A histidine, set among the small and mostly nonpolar side chains of a helix, was the most distinctive residue of the site studied on cytochrome c from Vibrio. The site also took in a second helix and the loop following it. The binder was an 89-residue minibinder that met this surface with two helices of its own.

Target sequence: MKYIPLLLSLLIPSLVQAHSQAVEEAAIEARQNAFTEIEIQLEQTEQIIDEDNTDWENLESLSKALQKHSQTLAVSFPIGSLENSRANADVWSKPEKFNMLMQQMDAGFQQIYQASQEKDAILAEQGVEQANDTCRACHRSYRSRF

Starting binder sequence: SEEEQDRMMEMLIKMIMMFQEMIEMLMKMLQQVREERKKRKKNGGGGPDGEEAEQALQAMEIMLEAMIQFLQAMLEVLYKMLMELQKNQ

Predicted starting complex, target first:
């Protein structure tokens, strides 16, 4: 009985560290999956836009899926996990630039959605170009280390 | 339905954000408790009043660590649920 407080004080710090690592691993997997799906779905979106009779319903569905992945990314970089990753530590010291890139990518996805509603292929192409440029930079920087 | 999945995904993202903010706040509080304990040991850890204050700070540190551990466990589950919804897209 006298050792229970001592054991708790030794076990709790170790459990916090173990759960922090599990959260980090889950967050890395979530953001890696989100970036992979964005890359695939942007390629699919490009193919739809290049067709003579654009499938606007499919474009709407893809743009909604892209926005969901963007939302996943917004929560997949917990601060605790970033301190332990060591990769691109300078990137995490300037989170405003990263957040701005994420907002620009999401804005591109929203523009694709708007284009699907207005049936405007030029608007869709512009949204895809903006999202694709931003996504490539983010995906290369973070895929292997997050 | 697709609409139910969208509402579920939105809810999960909001919960993840809330838990991340709570963990950040608790980690700041934990850091403050640890710094206070370190300062008190350096400046004069002797005497009855110093021992009582140390025991209170130690109890607070243990409680904060337990709260963080609980939130981190829930956060891991929330990320796994989010991943499952992503696969169904």
């Amino acid at each position: 009985m006298k050792y229970i407080p001592l054991l708790l004080s030794l076990l709790i710090p170790s459990l916090v560290q173990a759960h922090s690592q599990a959260v980090e691993e889950a967050a890395i997997e979530a953001r890696q999956n989100a970036f992979t799906e964005i890359e695939i779905q942007l390629e699919q979106t490009e193919q739809i836009i290049d067709e003579d009779n654009t499938d606007w319903e499919n474009l709407e569905s893809l743009s909604k899926a892209l926005q969901k992945h963007s939302q996943t990314l917004a929560v997949s970089f917990p601060i605790g996990s970033l301190e332990n990753s060591r990769a691109n530590a300078d990137v995490w010291s300037k989170p405003e630039k990263f957040n701005m890139l994420m907002q620009q990518m999401d804005a591109g996805f929203q523009q694709i959605y708007q284009a699907s509603q207005e049936k405007d292929a030029i608007l869709a192409e512009q949204g895809v170009e903006q999202a694709n440029d931003t996504c490539r930079a983010c995906h290369r920087s973070y895929r292997s280390r997050f | 339905s697709e609409e139910e999945q969208d509402r579920m995904m939105e809810m999960l993202i909001k919960m993840i954000m809330m838990f991340q903010e709570m963990i950040e706040m608790l980690m700041k509080m934990l850091q403050q408790v640890r710094e206070e304990r370190k300062k008190r040991k350096k400046n004069g850890g002797g005497g009855p009043d110093g021992e009582e204050a140390e025991q209170a700070l130690q109890a607070m540190e243990i409680m904060l660590e337990a709260m963080i551990q609980f939130l981190q466990a829930m956060l891991e589950v929330l990320y796994k649920m989010l991943m499952e919804l992503q696969k169904n897209q």

All structures and outcomes came from a structure prediction model, and real binding may differ. Each mutant was made from, and compared with, the best design up to that point, called the parent. Mutations always refer to the binder.

## Mutant 1: A73L

With A73L, predicted affinity for the target was maintained. Ala73, on the binder's second helix, had only grazed the target's His19. The larger leucine could not be placed with confidence, so its contacts remained uncertain. The starting design stayed the parent.

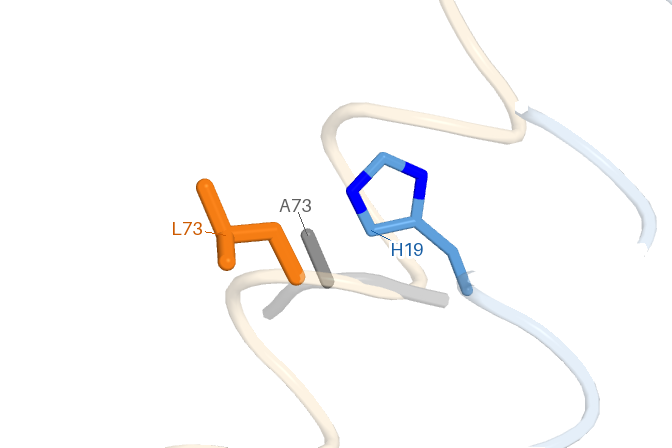
A73L beside the target's His19, with the old side chain in gray, the new one in orange and target residues in blue. In every panel, a dashed line is a polar contact in that particular model; the text goes by what most predictions agree on, which may be fewer bonds.

## Mutant 2: E10D

E10D likely made the binder tighter than its parent. Glu10, on the first helix, had no stable contact, whereas aspartate formed a salt bridge with the target's Lys68. The shorter side chain may have held the same negative charge in a better position. Elsewhere, the binder's Gln86 moved its hydrogen bond from the target's His69 to the backbone of Ala30. The mutation was kept.

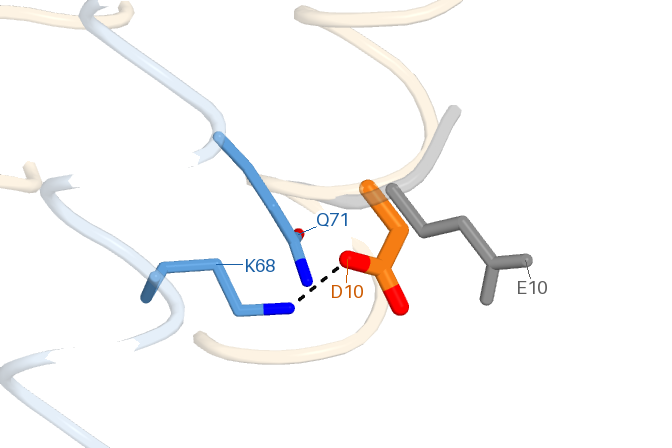
E10D with Lys68 and Gln71 of the target.

## Mutant 3: E2Y, E24M, Q69M

When E2Y, E24M and Q69M were introduced together, predicted affinity held steady. On the first helix, Tyr2 and Met24 replaced glutamates that had no lasting contact, but only brushed the target's Lys64 and Ile79, respectively. On the second, Met69 lay against the target's Leu15 and His19, just as glutamine had. The more hydrophobic side chains thus found little new surface, and none was retained.

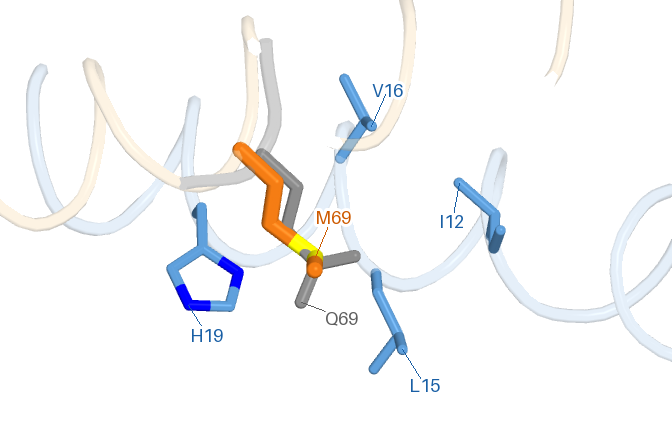
Q69M with Ile12, Leu15, Val16 and His19 of the target.

## Mutant 4: M9F

For M9F, computed affinity improved. Met9, on the first helix, had rested against the target's Lys68, and phenylalanine extended this contact to Gln71. A broad, rigid ring plausibly covered the carbon-rich stems of these polar residues better. The binder's Gln86 now hydrogen-bonded to the target's His69 and Thr72 instead of the Ala30 backbone, and its Asp10 lost the salt bridge. M9F joined E10D in the parent.

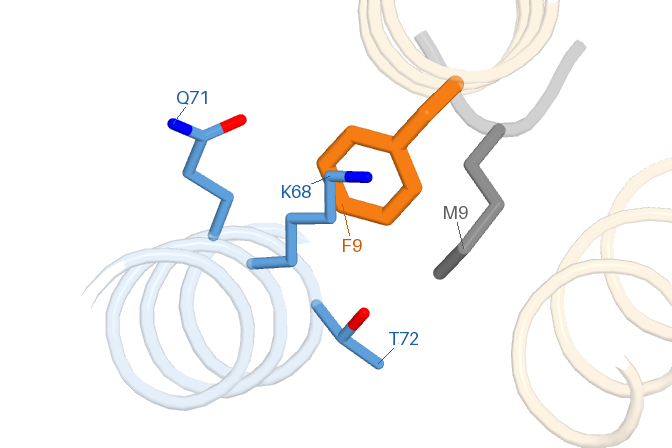
M9F with Lys68, Gln71 and Thr72 of the target.

## Mutant 5: Q69I

Q69I was predicted to give a tighter binder. In this parent, Gln69 touched only the target's Leu15, while isoleucine also reached Val16 and His19. A compact, branched hydrocarbon probably fitted this largely nonpolar patch better than an amide, or than the flexible methionine tried earlier alongside other mutations. It was carried forward.

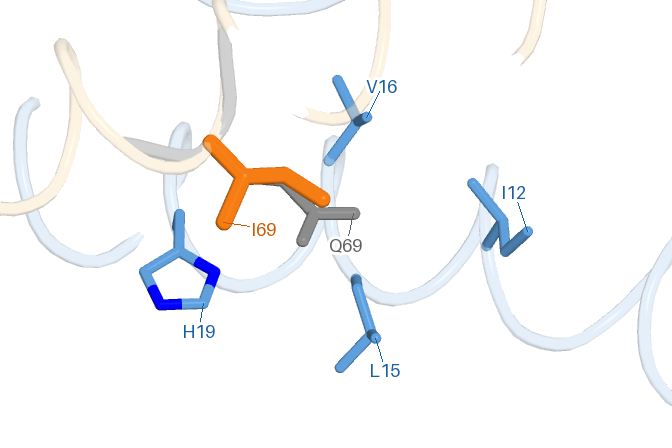
Q69I with Ile12, Leu15, Val16 and His19 of the target.

## Mutant 6: M27L

The binder was next modified by M27L, and its expected affinity stayed level. Met27, on the first helix, had made marginal contact with the target's Val16, and the shorter leucine made no consistent contact. So faint an interaction was apparently dispensable. The parent was unchanged.

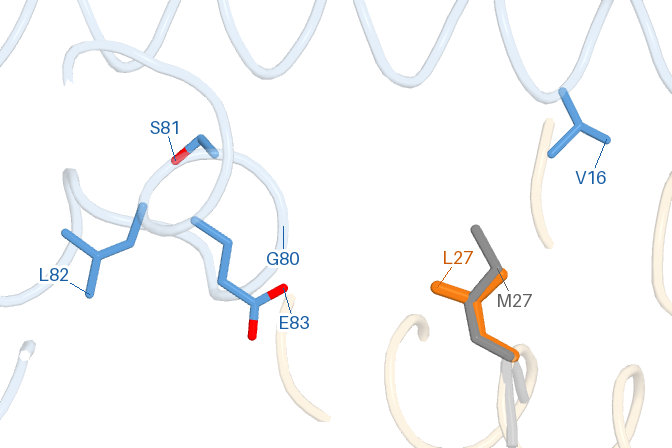
M27L with Val16 and Gly80 to Glu83 of the target.

## Mutant 7: E76A, Y79H, Q86Y

With E76A, Y79H and Q86Y, predicted affinity worsened greatly. All three lay on the second helix. Ala76 settled against the target's Ala22 and Val23, which glutamate had only skimmed. His79 preserved tyrosine's contacts with the target's Ala26 and Ala27 and its hydrogen bond to the Val75 backbone, but no longer reached Ser76. Tyr86 kept glutamine's hydrogen bonds to the target's His69 and Thr72 and added packing against both. The binder's Glu24 lost touch with the target's Ile79.

These modest shifts did not explain so large a decline, and no single mutation could be blamed. The mutant was discarded.

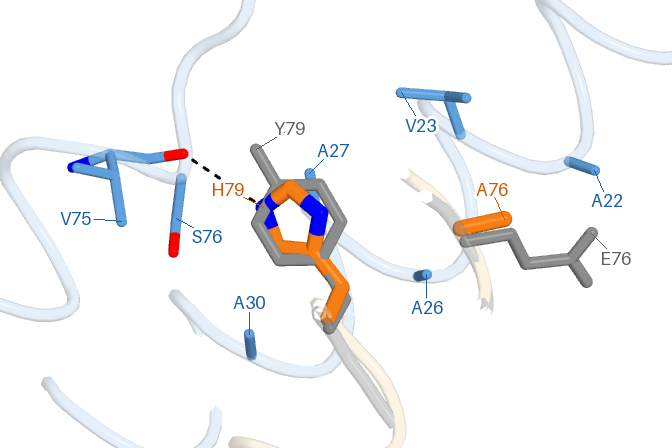
Y79H and E76A with Ala22, Val23, Ala26, Ala27, Ala30, Val75 and Ser76 of the target.

## Mutant 8: F9L

F9L likely made the binder looser than its parent. Leucine still met the target's Lys68 but, like the original methionine, missed Gln71. The binder's Glu24 again lost the target's Ile79. Hydrophobicity alone therefore seemed insufficient at position 9, where the breadth of the ring appeared to matter. Phe9 stayed.

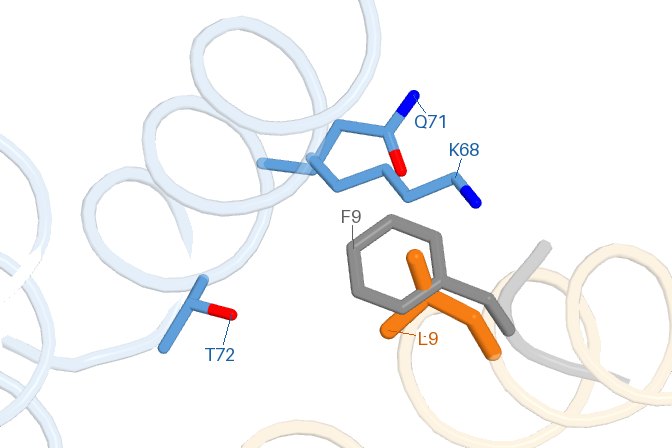
F9L with Lys68, Gln71 and Thr72 of the target.

## Mutant 9: E65Q, Q72A, E76I

Under E65Q, Q72A and E76I, all on the second helix, modelled affinity held steady. Gln65 lay against the target's Ile12 and Val16 as glutamate had. Ala72 kept contact with the target's His19 but gave up glutamine's reach to Ser20 and Val23, while Ile76 firmed up contact with Ala22 and Val23. A loss at one position may have offset a gain at another. The set was not adopted.

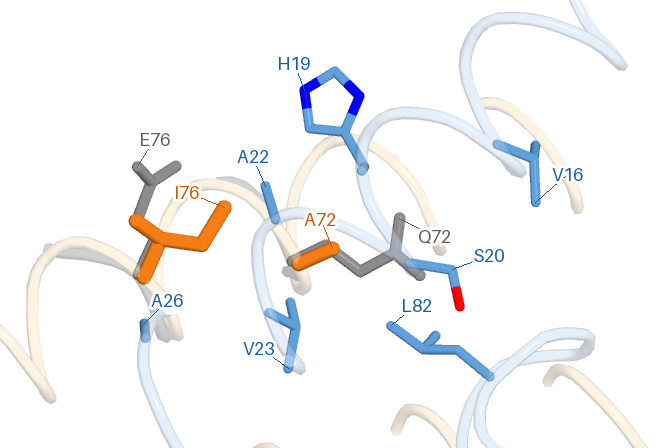
Q72A and E76I with Val16, His19, Ser20, Ala22, Val23, Ala26 and Leu82 of the target.

## Mutant 10: M27Y

M27Y left predicted affinity about where it was. Tyrosine made fuller contact with the target's Val16 than methionine had, and the binder's Ile62 came to rest on the target's Ile12. Since neither weakening nor strengthening its contact had mattered, position 27 appeared peripheral. Met27 remained.

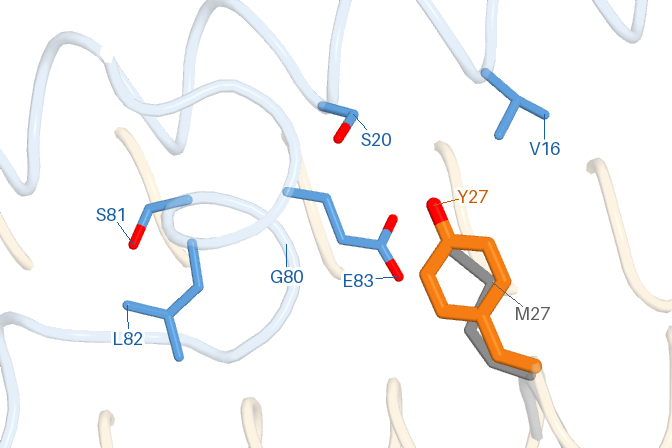
M27Y with Val16, Ser20 and Gly80 to Glu83 of the target.

## Mutant 11: F9Y, I23V, I69L

Together, F9Y, I23V and I69L likely loosened binding. Tyr9 still leaned on the target's Lys68 and formed hydrogen bonds to its backbone and to Thr72, but lost Gln71. Position 23, on the first helix, had no regular target contact before or after, and Leu69 touched the same residues as isoleucine. The binder's Gln86 lost its hydrogen bond to the target's His69, and its Glu24 left Ile79.

The loss of Gln71 echoed F9L, although the three mutations could not be separated. New hydrogen bonds evidently did not guarantee a gain, and the parent stood.

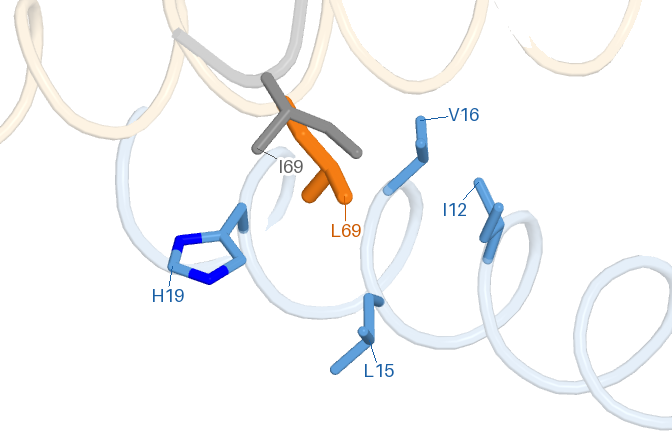
I69L with Ile12, Leu15, Val16 and His19 of the target.

## Mutant 12: E76I

With E76I alone, predicted affinity rose. Glutamate had hovered near the target's Ala22, Val23 and Ala26, none of whose side chains could pair with its charge. Isoleucine packed against Ala22 and Val23, a better chemical match, and the binder's Gln72 gained a hydrogen bond to the target's Ser20. This suggested that the accompanying mutations in mutant 9 had masked a benefit. E76I entered the parent.

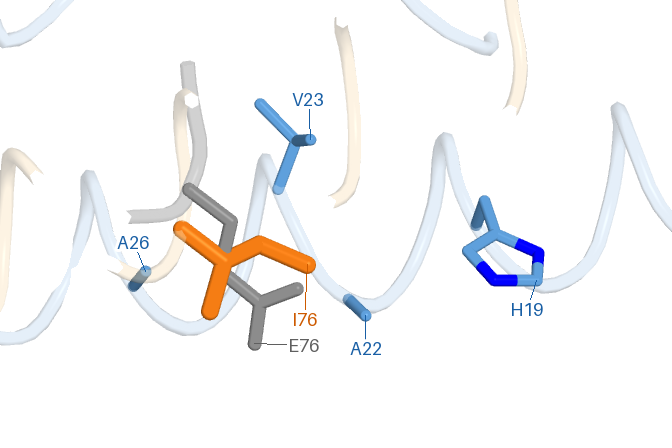
E76I with His19, Ala22, Val23 and Ala26 of the target.

## Mutant 13: M63L, A66L, L82H

For M63L, A66L and L82H, computed affinity improved. On the second helix, position 63 stayed clear of the target, and Leu66 just reached the target's Ile12, which alanine had not. His82 preserved leucine's packing on the target's Thr72 and added a hydrogen bond to it, while the binder's Met83 gained contact with the target's Asn33. A polar ring beside the threonine offered a plausible explanation, but His82 was never tested alone. All three were kept.

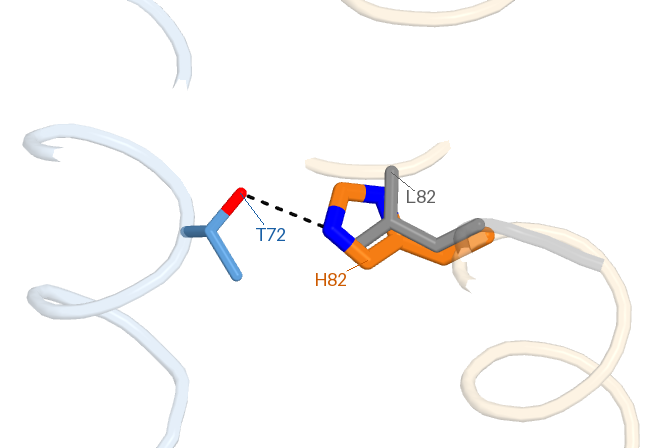
L82H with Thr72 of the target.

## Mutant 14: I69V

I69V likely made the binder neither tighter nor looser. Valine, one carbon smaller, still covered the target's Leu15, Val16 and His19. Both side chains branch close to the backbone, and that shared shape seemed sufficient for this patch. Ile69 was retained.

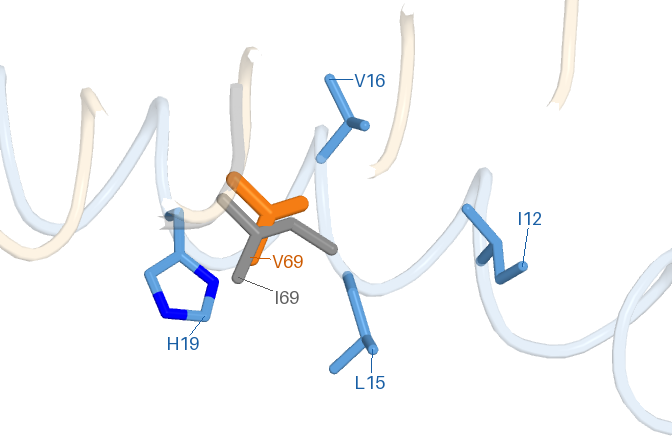
I69V with Ile12, Leu15, Val16 and His19 of the target.

## Mutant 15: E65Q

When E65Q was made alone, expected affinity held steady. Glutamine kept glutamate's contacts with the target's Ile12 and Val16 but not Pro13, so the charge seemed unimportant on this nonpolar surface. Although the parent differed, the result pointed to Q72A as the probable drawback in mutant 9. Glu65 stayed.

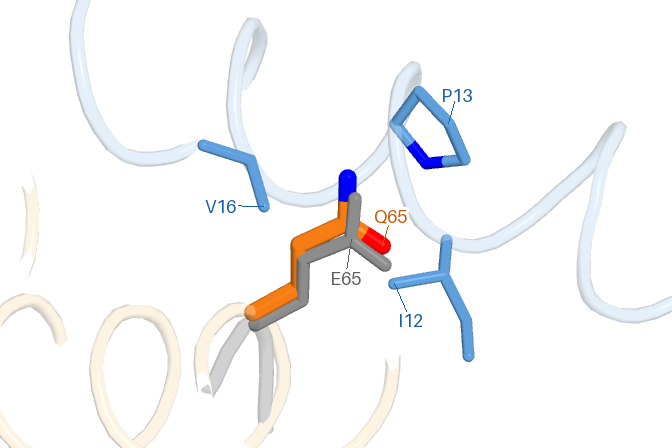
E65Q with Ile12, Pro13 and Val16 of the target.

## Mutant 16: M17F, I69F, Y79M

With M17F, I69F and Y79M, predicted affinity worsened. Phe17, on the first helix, only glanced off the target's Val75, where methionine had packed. Phe69 kept the target's Leu15 and His19 but lost Val16. Met79 still covered the target's Ala26 and Ala27 but, lacking tyrosine's hydroxyl, made no hydrogen bond to the Val75 backbone.

The binder's Glu65, Gln72 and Met83 also lost contacts, though its Ile76 reached the target's His19 and its Gln89 bonded to Lys68. The bulky rings may have shifted the helices, but the cause was not isolated. The mutant was set aside.

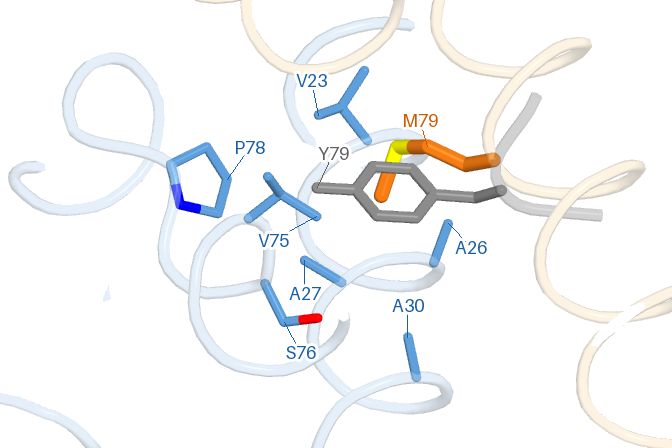
Y79M with Val23, Ala26, Ala27, Ala30, Val75, Ser76 and Pro78 of the target.

## Mutant 17: I62R

I62R was predicted to leave affinity essentially unchanged. Ile62, on the second helix, had lightly touched the target's Ile12, and arginine lay against Ser9 instead. This edge of the interface apparently tolerated a long, charged side chain without benefiting from it. The mutation was not kept.

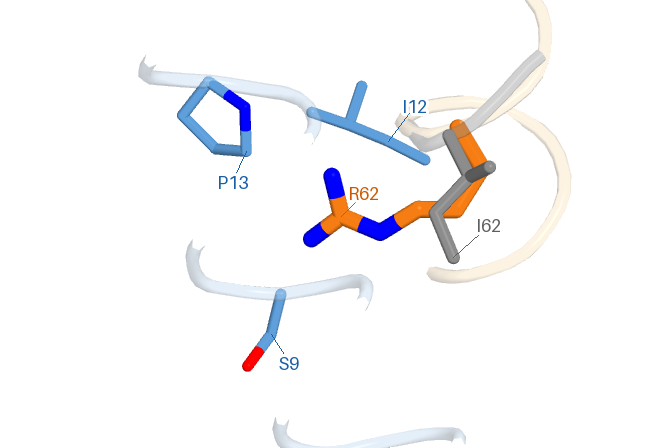
I62R with Ser9, Ile12 and Pro13 of the target.

## The resulting design

The best design overall was mutant 13, which carried M9F, E10D, M63L, A66L, Q69I, E76I and L82H. It was predicted to bind far better than the starting design, with a confidently modelled interface.

Final binder sequence: SEEEQDRMFDMLIKMIMMFQEMIEMLMKMLQQVREERKKRKKNGGGGPDGEEAEQALQAMEILLELMIIFLQAMLIVLYKMHMELQKNQ

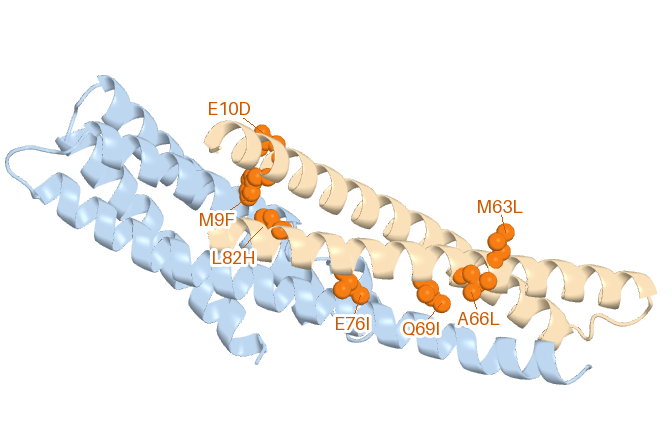
The final complex, with the target in pale blue, the binder in pale orange and the side chains that differ from the start as orange spheres.

On the binder's first helix, the predictions favored phenylalanine at position 9, spanning the target's Lys68 and Gln71, with an acidic residue nearby. Asp6 supplied the final salt bridge to Lys68, whereas that of Asp10 did not persist. The binder's Ile13, Ile16 and Met17 gathered around the target's Val75, and its Gln20 hydrogen-bonded to that residue's backbone.

On the second helix, they favored branched nonpolar side chains: isoleucine or valine at 69 against the target's Leu15, Val16 and His19, and isoleucine at 76 against Ala22 and Val23. Polar groups suited places with a hydrogen-bonding partner, namely Gln72 with the target's Ser20, Tyr79 with the Val75 backbone, His82 with Thr72 and Gln86 with His69, though these were varied only in combinations. The binder's Leu75 and Met83 added packing on the target's Val23 and around Ala30, respectively.

The predictions argued against leucine or methionine at 9, glutamine at 69 and glutamate at 76. Less directly, they discouraged shortening Gln72 or replacing Tyr79, since both mutants lacking that tyrosine fared worse. The mutations tried at positions 27, 62 and 65 offered no predicted gain.